The target, a DUF2124 domain-containing protein from Methanococcus, poses a problem of mixed chemistry. Its binding site combines leucine, isoleucine, methionine and phenylalanine side chains with serines, a histidine and loop backbone. A binder must cover the greasy surfaces without crowding them or burying polar groups that lack a partner.

The target sequence is: MDFVKSGKCLSFFVEEFKSEIESKNAKKIVYIGSKGVCFSMAQLFGYSIRNTVKNQYFIPDAEIENSVEYELTDIGYRFFGLENKKNLINPDILVIMGGIATAHSKATPDEVNAIIKNLSPKKIIGISICNVFKHNKWLDKIDFDVLVDGTLDPVNLWKK

The starting design, an 88-residue helical minibinder, is: SGIEDSIKFFEELLKKAKNKEARKVLKKAIKEQKKYLKELKKAGGDPEEYEKLTFKFVMNLAKIFMDYMNKVGGNIDPIVKAAMAYMF

Predicted complex (target, then binder):
Amino acid sequence: MDFVKSGKCLSFFVEEFKSEIESKNAKKIVYIGSKGVCFSMAQLFGYSIRNTVKNQYFIPDAEIENSVEYELTDIGYRFFGLENKKNLINPDILVIMGGIATAHSKATPDEVNAIIKNLSPKKIIGISICNVFKHNKWLDKIDFDVLVDGTLDPVNLWKK
Amino acid sequence: SGIEDSIKFFEELLKKAKNKEARKVLKKAIKEQKKYLKELKKAGGDPEEYEKLTFKFVMNLAKIFMDYMNKVGGNIDPIVKAAMAYMF
């Protein structure tokens, strides 16, 4: 992966995420992340792209059976149960959030690769801080197309 | 809830943290998570309030850790790194 650029703060983080989604003309996004703060972060990211992306889903850890569907309504952004697992298949982008790569996470790179194989995403984007994917050897196992990683100042962009 | 599990994890990290600044930032992060959880319960599932509170929470957490990093420079305590990595 090659360094592209850096910027400041959470706003650069959200703007680079939004730019990557929009430049790929993505309509269906699936997130994989931890159940806690990652879920809250996924809601922020999902909100930022709500006007260009029609379908968003979140898989907690590697638990496909517990997946939830984001729905943007006139009165706000809401979660409810997954209607059909087929809705997860062939997303334009799979977003893998760094919280899943921590020691507290119950998911493994092999389980995430099994999901990648099952879903067949067009592109894979990693979102993380503190280089957690690199430090925990996920970069050798997950074929990310784009990595947005920051310590919140700076936030760094890498691409293939 | 996922936030309650996150609070428990940060509390475990705090027990292990010995560095004064690391302990301070973990305490602030725990307090912010507890405040967020209380605000969500008070909002009663209102979608517009939920979105506002979630955005505020994420921005406040980011600021808490950014202030810590500015204070300690590049010498980030490994326990704080674990907390930050878990968030994202």
């Amino acid at each position: 992966m090659d360094f592209v650029k850096s910027g400041k703060c959470l706003s650069f983080f959200v703007e680079e995420f939004k730019s990557e989604i929009e430049s790929k003309n993505a309509k269906k996004i699936v997130y994989i992340g931890s159940k806690g703060v990652c879920f809250s972060m996924a809601q922020l990211f999902g909100y930022s792209i709500r006007n260009t992306v029609k379908n968003q889903y979140f898989i907690p850890d590697a638990e496909i059976e517990n997946s939830v569907e984001y729905e943007l309504t006139d009165i706000g952004y809401r979660f409810f149960g997954l209607e059909n697992k087929k809705n997860l298949i062939n997303p334009d982008i799979l977003v893998i959030m760094g919280g899943i790569a921590t020691a507290h996470s119950k998911a493994t790179p092999d389980e995430v690769n099994a999901i990648i194989k099952n879903l067949s995403p067009k592109k894979i984007i990693g979102i993380s801080i503190c280089n957690v994917f690199k430090h925990n050897k996920w970069l050798d196992k997950i074929d990310f197309d784009v990595l947005v990683d920051g310590t919140l100042d700076p936030v760094n962009l890498w691409k293939k | 809830s996922g936030i309650e599990d996150s609070i428990k994890f940060f509390e475990e990290l705090l027990k292990k943290a010995k560095n004064k600044e690391a302990r301070k930032v973990l305490k602030k992060a725990i307090k912010e998570q507890k405040k967020y959880l209380k605000e969500l319960k008070k909002a009663g599932g209102d979608p517009e309030e939920y979105e506002k509170l979630t955005f505020k929470f994420v921005m406040n957490l980011a600021k808490i850790f950014m202030d810590y990093m500015n204070k300690v420079g590049g010498n980030i305590d490994p326990i704080v790194k674990a907390a930050m990595a878990y968030m994202f």

The structures and effects on binding described here may be reasonable, but all are computed and none is measured. In each round a script mutates the parent, the best design so far. Mutated residues always belong to the binder.

## Round 1: Phe88Met

Phe88Met ranks far higher than the starting design. At the binder's C-terminus, phenylalanine lies against the target's Phe13, Met41 and Ile129 and makes backbone hydrogen bonds with Gly98 and Gly99. Methionine gives up those bonds but keeps the nonpolar partners, adding the target's Phe45, Ile127 and Ser128. Its flexible chain probably follows this pocket better than a rigid ring does.

Elsewhere, binder Asp5 gains a hydrogen bond to target His104, while the start of helix 3 loses some contact with target Gly76 and Arg78. This design becomes the parent.

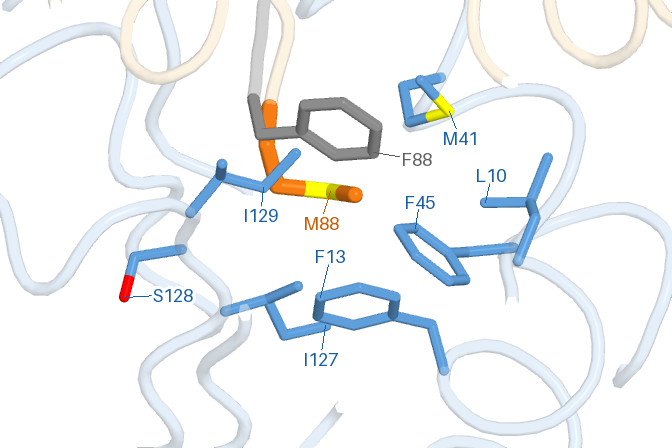
Phe88Met, with the old side chain in gray, the new one in orange and target residues, including Phe13, Met41, Phe45 and Ile129, in blue. Each close-up shows one of several predicted models, with close polar atoms joined by dashes; only those that persist from model to model count as bonds in the text.

## Round 2: Lys81Pro and Ala82Phe

Lys81Pro with Ala82Phe comes out far behind, and the prediction finds no reliable binding arrangement. In the parent's helix 4, Lys81 rests on target Cys130 and Ala82 grazes target Thr102. Proline lacks the amide hydrogen that a helix uses, and phenylalanine needs much more room than alanine. Either could be responsible, and both are discarded.

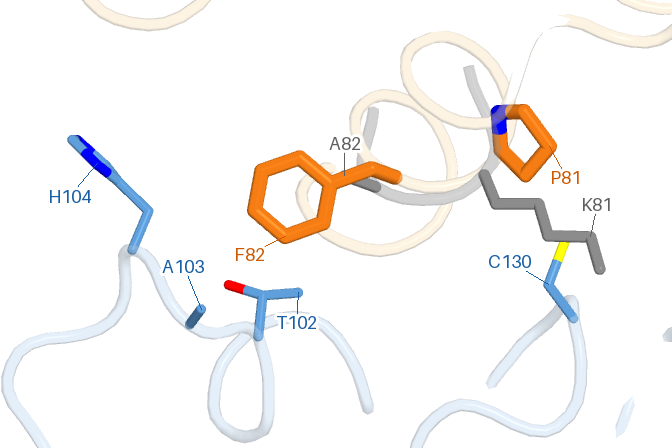
Lys81Pro and Ala82Phe, shown with target Thr102, Ala103, His104 and Cys130.

## Round 3: Pro47Leu

Pro47Leu ranks lower and is dropped. Near the start of helix 3, proline sits against the target's Ile75 and Gly76. Leucine meets target Arg78 instead, and binder Tyr86 loses contact with target Thr102. Proline often suits the first turn of a helix, and its compact ring may help seat this end.

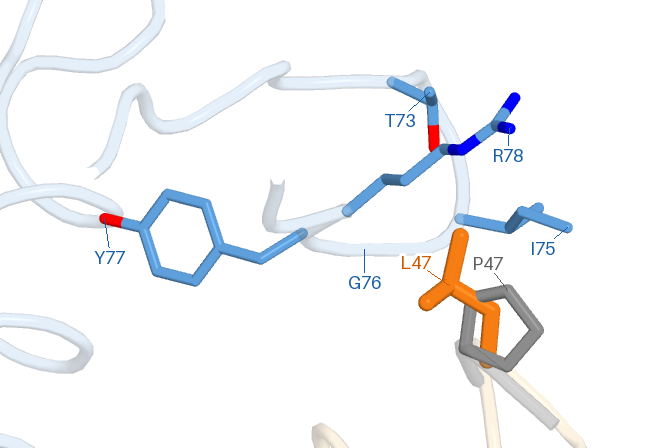
Pro47Leu beside target Ile75, Gly76, Tyr77 and Arg78.

## Round 4: Thr54Leu and Tyr86Arg

Thr54Leu with Tyr86Arg ranks far lower, with no dependable model of the complex. The parent's Thr54, in helix 3, lies on target Ser40, and its Tyr86, in helix 4, touches target Ser34, Thr102 and His104. Leucine may crowd the serine, or arginine may be a poor substitute for a flat ring. The parent stays.

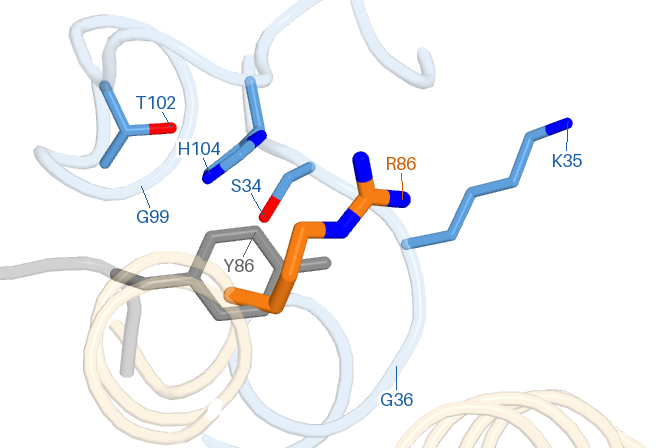
Tyr86Arg among target Ser34, Lys35, Thr102 and His104.

## Round 5: Phe55Ile and Tyr86Phe

Phe55Ile with Tyr86Phe falls far behind in the prediction. In helix 3, Phe55 spans the target's Leu44 and Tyr47, whereas isoleucine reaches only Tyr47. Removing the hydroxyl at position 86 preserves contact with target Ser34 and His104 but not Thr102. Binder Tyr50 and Met66 also stop packing against target Gln43 and Leu152, respectively. These scattered losses suggest a looser fit, though neither mutation can be singled out. Neither is kept.

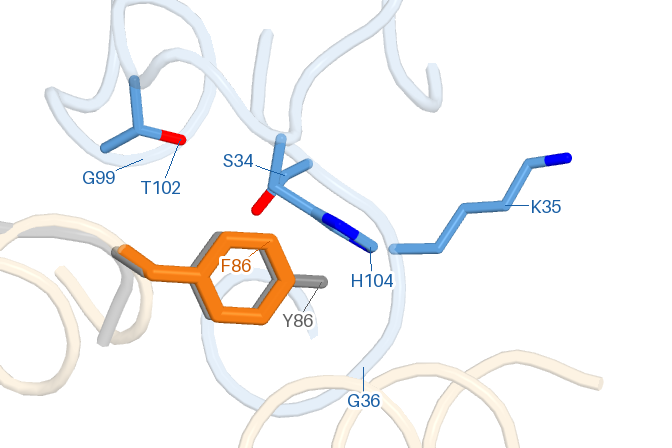
Tyr86Phe with target Ser34, Thr102 and His104.

## Round 6: Gly2Glu and Ala82Phe

Gly2Glu with Ala82Phe ranks far lower and is rejected, its placement on the target uncertain. In helix 1, Gly2 skims the target's Lys35 and Gly36, where there may be little space for a side chain. Ala82Phe, next to target Thr102, has now appeared in two such designs. That makes the ring a suspect, although it has not been tested alone.

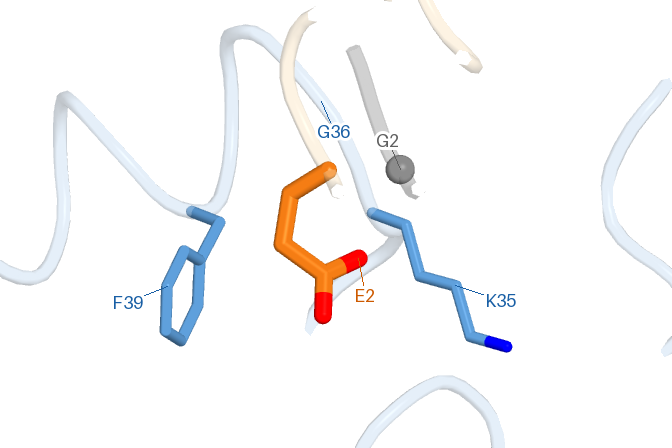
Gly2Glu near target Lys35, Gly36 and Phe39.

## Round 7: Glu51Ala and Phe65His

Glu51Ala with Phe65His comes out far behind. Both lie in helix 3. Glu51 packs against target Tyr47, while alanine lies by target Tyr77 and Arg78 instead. Phe65 only brushes target Leu152, and histidine holds no consistent contact.

Binder Met87 gains a backbone hydrogen bond to target Cys38, but Asp5 loses its bond to target His104, and Tyr86 leaves target Ser34 and Thr102. Such distant changes suggest that the whole binder shifts. The parent is retained.

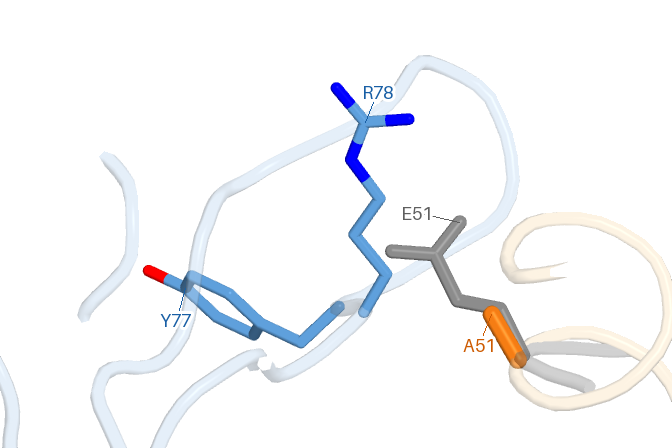
Glu51Ala with target Tyr77 and Arg78, the old binder superimposed on the new pose.

## Round 8: Glu51Ala and Val58Ile

Glu51Ala with Val58Ile ranks lower. Here alanine gives up the contact with target Tyr47 and finds no lasting replacement. Val58, midway along helix 3, fits against the target's Ser40, Met41 and Leu44. Isoleucine, although larger, loses Leu44, so extra carbon need not mean extra packing. Either loss could explain the result, and the pair is set aside.

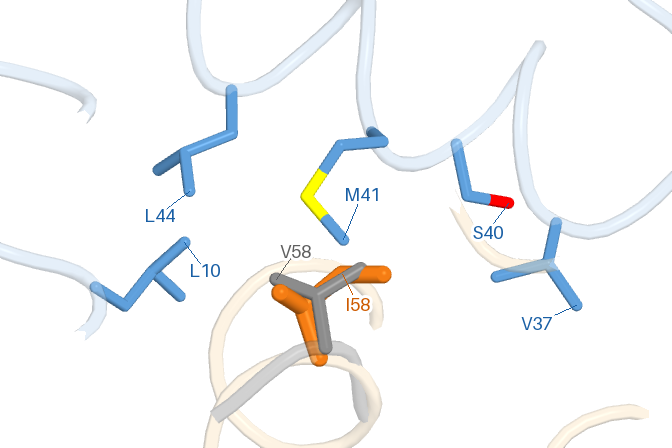
Val58Ile against target Ser40, Met41 and Leu44.

## Round 9: Met87Val

Met87Val ranks about level with the parent, which stays. Both side chains, at the end of helix 4, touch target Val37. A smaller nonpolar group appears sufficient for this contact.

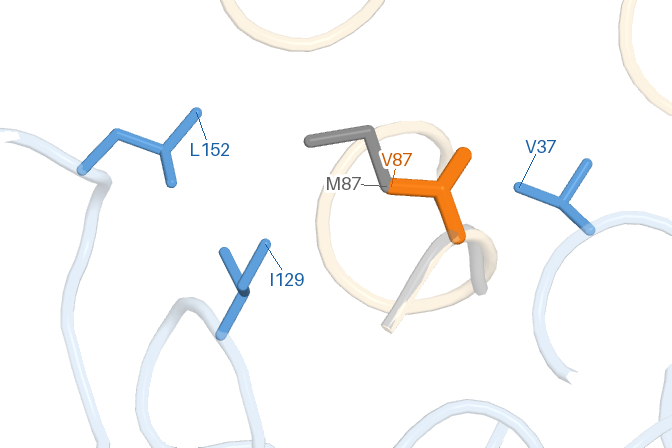
Met87Val with target Val37, Ile129 and Leu152.

## Round 10: Phe9Glu and Met88Ile

Phe9Glu with Met88Ile ranks far lower, and no trustworthy pose emerges. Glutamate removes the helix 1 ring that lies on target His104. Isoleucine is shorter than methionine and branches near the backbone, so it may be unable to reach through the pocket toward target Phe45 and Ile127. The two effects cannot be separated, and neither mutation is carried forward.

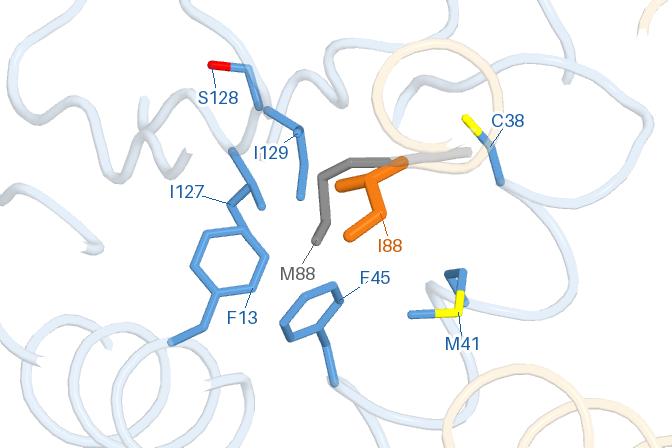
Met88Ile among target Phe13, Met41, Phe45, Ile127 and Ile129.

## Round 11: Phe9Tyr and Ala82Glu

Phe9Tyr with Ala82Glu comes out ahead in the prediction. Tyrosine preserves the ring contact with target His104. Where alanine only grazed target Thr102, glutamate forms a hydrogen bond to the backbone of target Ala103. Binder Pro47 also regains target Arg78.

The new bond is an attractive explanation, since a flexible polar chain can satisfy a loop's backbone in a way that phenylalanine cannot. The tyrosine may contribute too, however. Both enter the new parent.

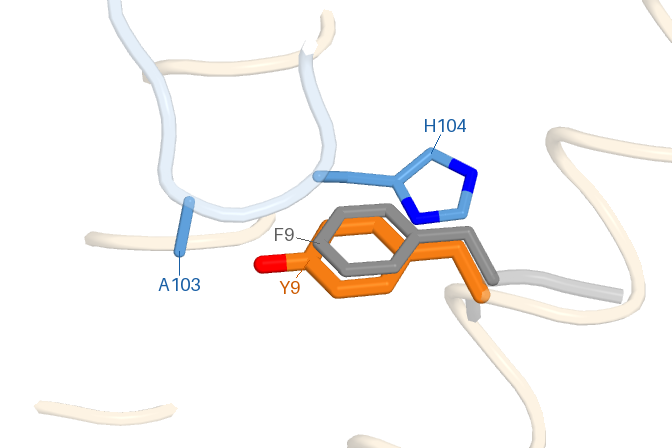
Phe9Tyr beside target Ala103 and His104.

## Round 12: Phe57Val and Ala62Met

Phe57Val with Ala62Met ranks lower and is not adopted. In helix 3, valine loses the ring's contacts with target Val37 and Ser40. Methionine keeps alanine's contact with target Leu10 and extends to Met41 and Leu152.

Binder Gln33 and Met59 gain target Val37 and Leu10, respectively, but Val58 loses target Leu44 and Met84 loses target Thr151. The added bulk may displace existing packing, or the missing ring may outweigh the gains.

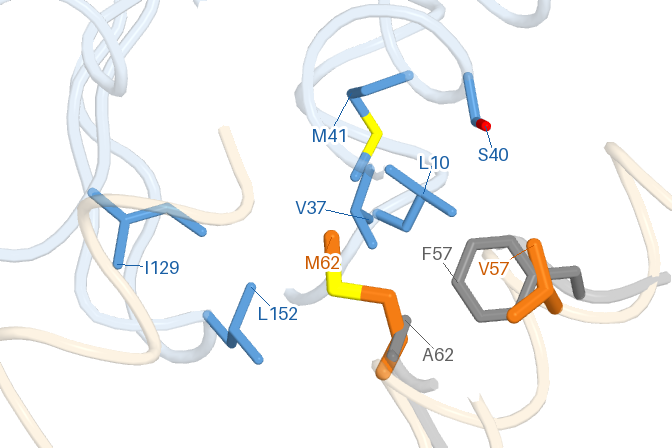
Ala62Met and Phe57Val with target Leu10, Val37, Ser40, Met41 and Leu152.

## Round 13: Glu48Asp

Glu48Asp leaves the ranking essentially unchanged, and the parent stands. Early in helix 3, glutamate rests on target Ile75, which the shorter aspartate scarcely reaches. This peripheral contact seems to matter little.

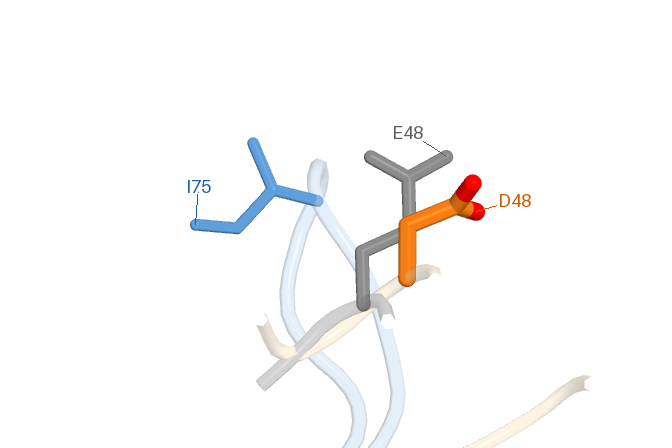
Glu48Asp next to target Ile75.

## Round 14: Met59Phe and Met69Val

Met59Phe with Met69Val ranks higher. In helix 3, Met59 makes only glancing contact with target Leu10 and Leu44, whereas phenylalanine packs against both. Farther along, valine gives up methionine's packing on target Thr151 and Leu152, merely brushing Thr151 and Asp153. A broad ring covering the leucines is the likelier source of the gain, but no variant isolates it. Both mutations pass into the parent.

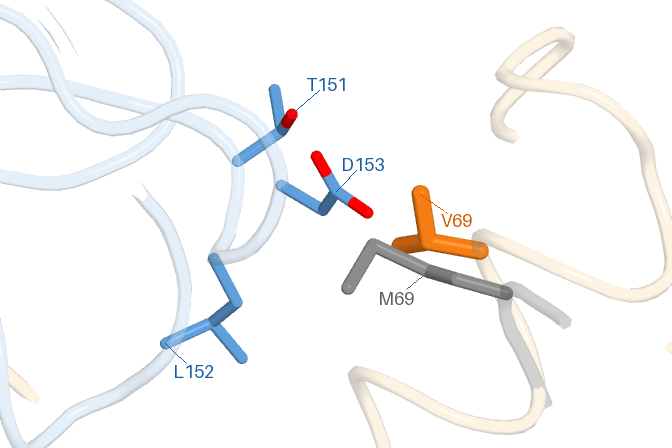
Met69Val near target Thr151, Leu152 and Asp153.

## Round 15: Ala85Gly and Met88Gln

Ala85Gly with Met88Gln comes out far behind, without a credible bound arrangement. The parent's Ala85 touches target Val132 and makes a backbone hydrogen bond with target Gly99. Glycine removes the methyl group and tends to loosen a helix. Glutamine resembles methionine in length but would put a polar amide into a largely nonpolar pocket. Either could disrupt this end of the binder, and both are discarded.

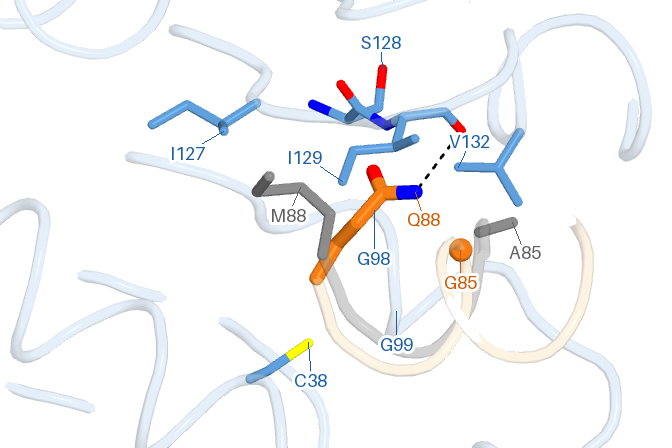
Met88Gln and Ala85Gly with target Gly98, Gly99, Ile127, Ile129 and Val132.

## Round 16: Ile76Met

Ile76Met ties approximately with the parent and is not kept. Either residue, in the loop before helix 4, lies against target Thr151, suggesting little preference for shape. Binder Glu82 gains contact with target Thr102, to no evident benefit.

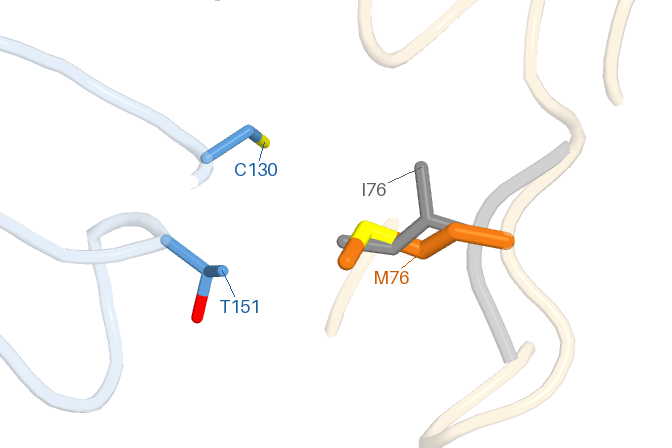
Ile76Met beside target Cys130 and Thr151.

## Round 17: Asn70Lys

Asn70Lys makes no clear difference to the ranking, so the parent remains. Late in helix 3, both residues only skirt target Asp153. Lysine could in principle form a salt bridge, but none appears in the model.

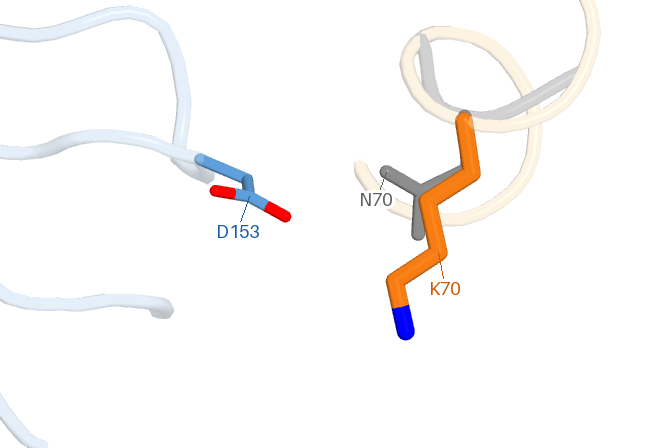
Asn70Lys near target Asp153.

## Round 18: Phe57Leu

Phe57Leu ranks about the same as the parent and is not taken up. Leucine loses target Val37 and barely reaches Ser40, while binder Thr54 loses target Gln43. The contacts alone do not explain this tolerance. The ring appears dispensable, which casts some suspicion on Ala62Met in round 12, although valine may simply be a poorer replacement than leucine.

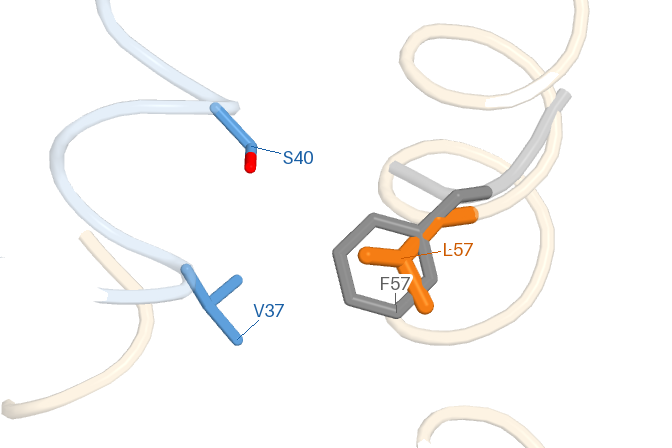
Phe57Leu with target Val37 and Ser40.

## What the target wants

The best design is the parent from round 14, carrying Phe9Tyr, Met59Phe, Met69Val, Ala82Glu and Phe88Met. It ranks far higher than the start, and its interface is predicted with confidence.

Its sequence is: SGIEDSIKYFEELLKKAKNKEARKVLKKAIKEQKKYLKELKKAGGDPEEYEKLTFKFVFNLAKIFMDYVNKVGGNIDPIVKEAMAYMM

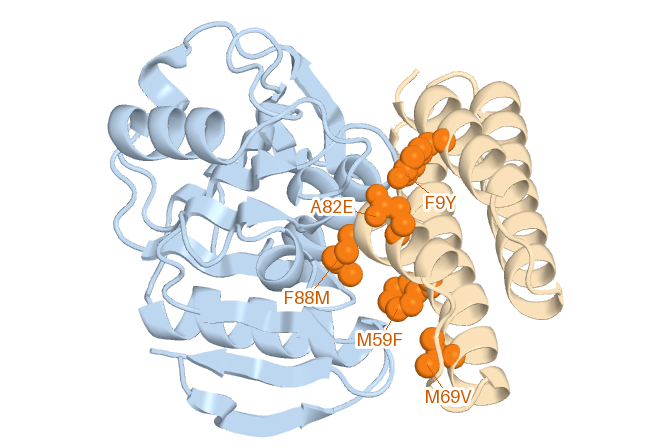
The final complex, with the target in pale blue, the binder in pale orange and side chains that differ from the start as orange spheres.

The predictions most clearly favor a long, flexible, nonpolar side chain at binder position 88, where methionine reaches the target's Phe13, Met41, Phe45 and Ile127. Along helix 3 they favor proline at 47 and, on evidence from paired mutations, rings at 55 and 59 with small residues at 58 and 62. Together, these four residues cover target Leu10, Met41, Leu44 and Tyr47. Binder Glu51 also seems worth keeping against target Tyr47.

Around target Thr102 to His104, the favored designs combine tyrosines at binder positions 9 and 86 with hydrogen bonds from Asp5 and Glu82. Binder positions 48, 57, 70, 76 and 87 tolerate the replacements tried singly.

The predictions disfavor leucine at 47. They also caution against a ring at 82, proline or glycine within helix 4, and a branched or polar residue at 88, although each was tested only alongside another mutation.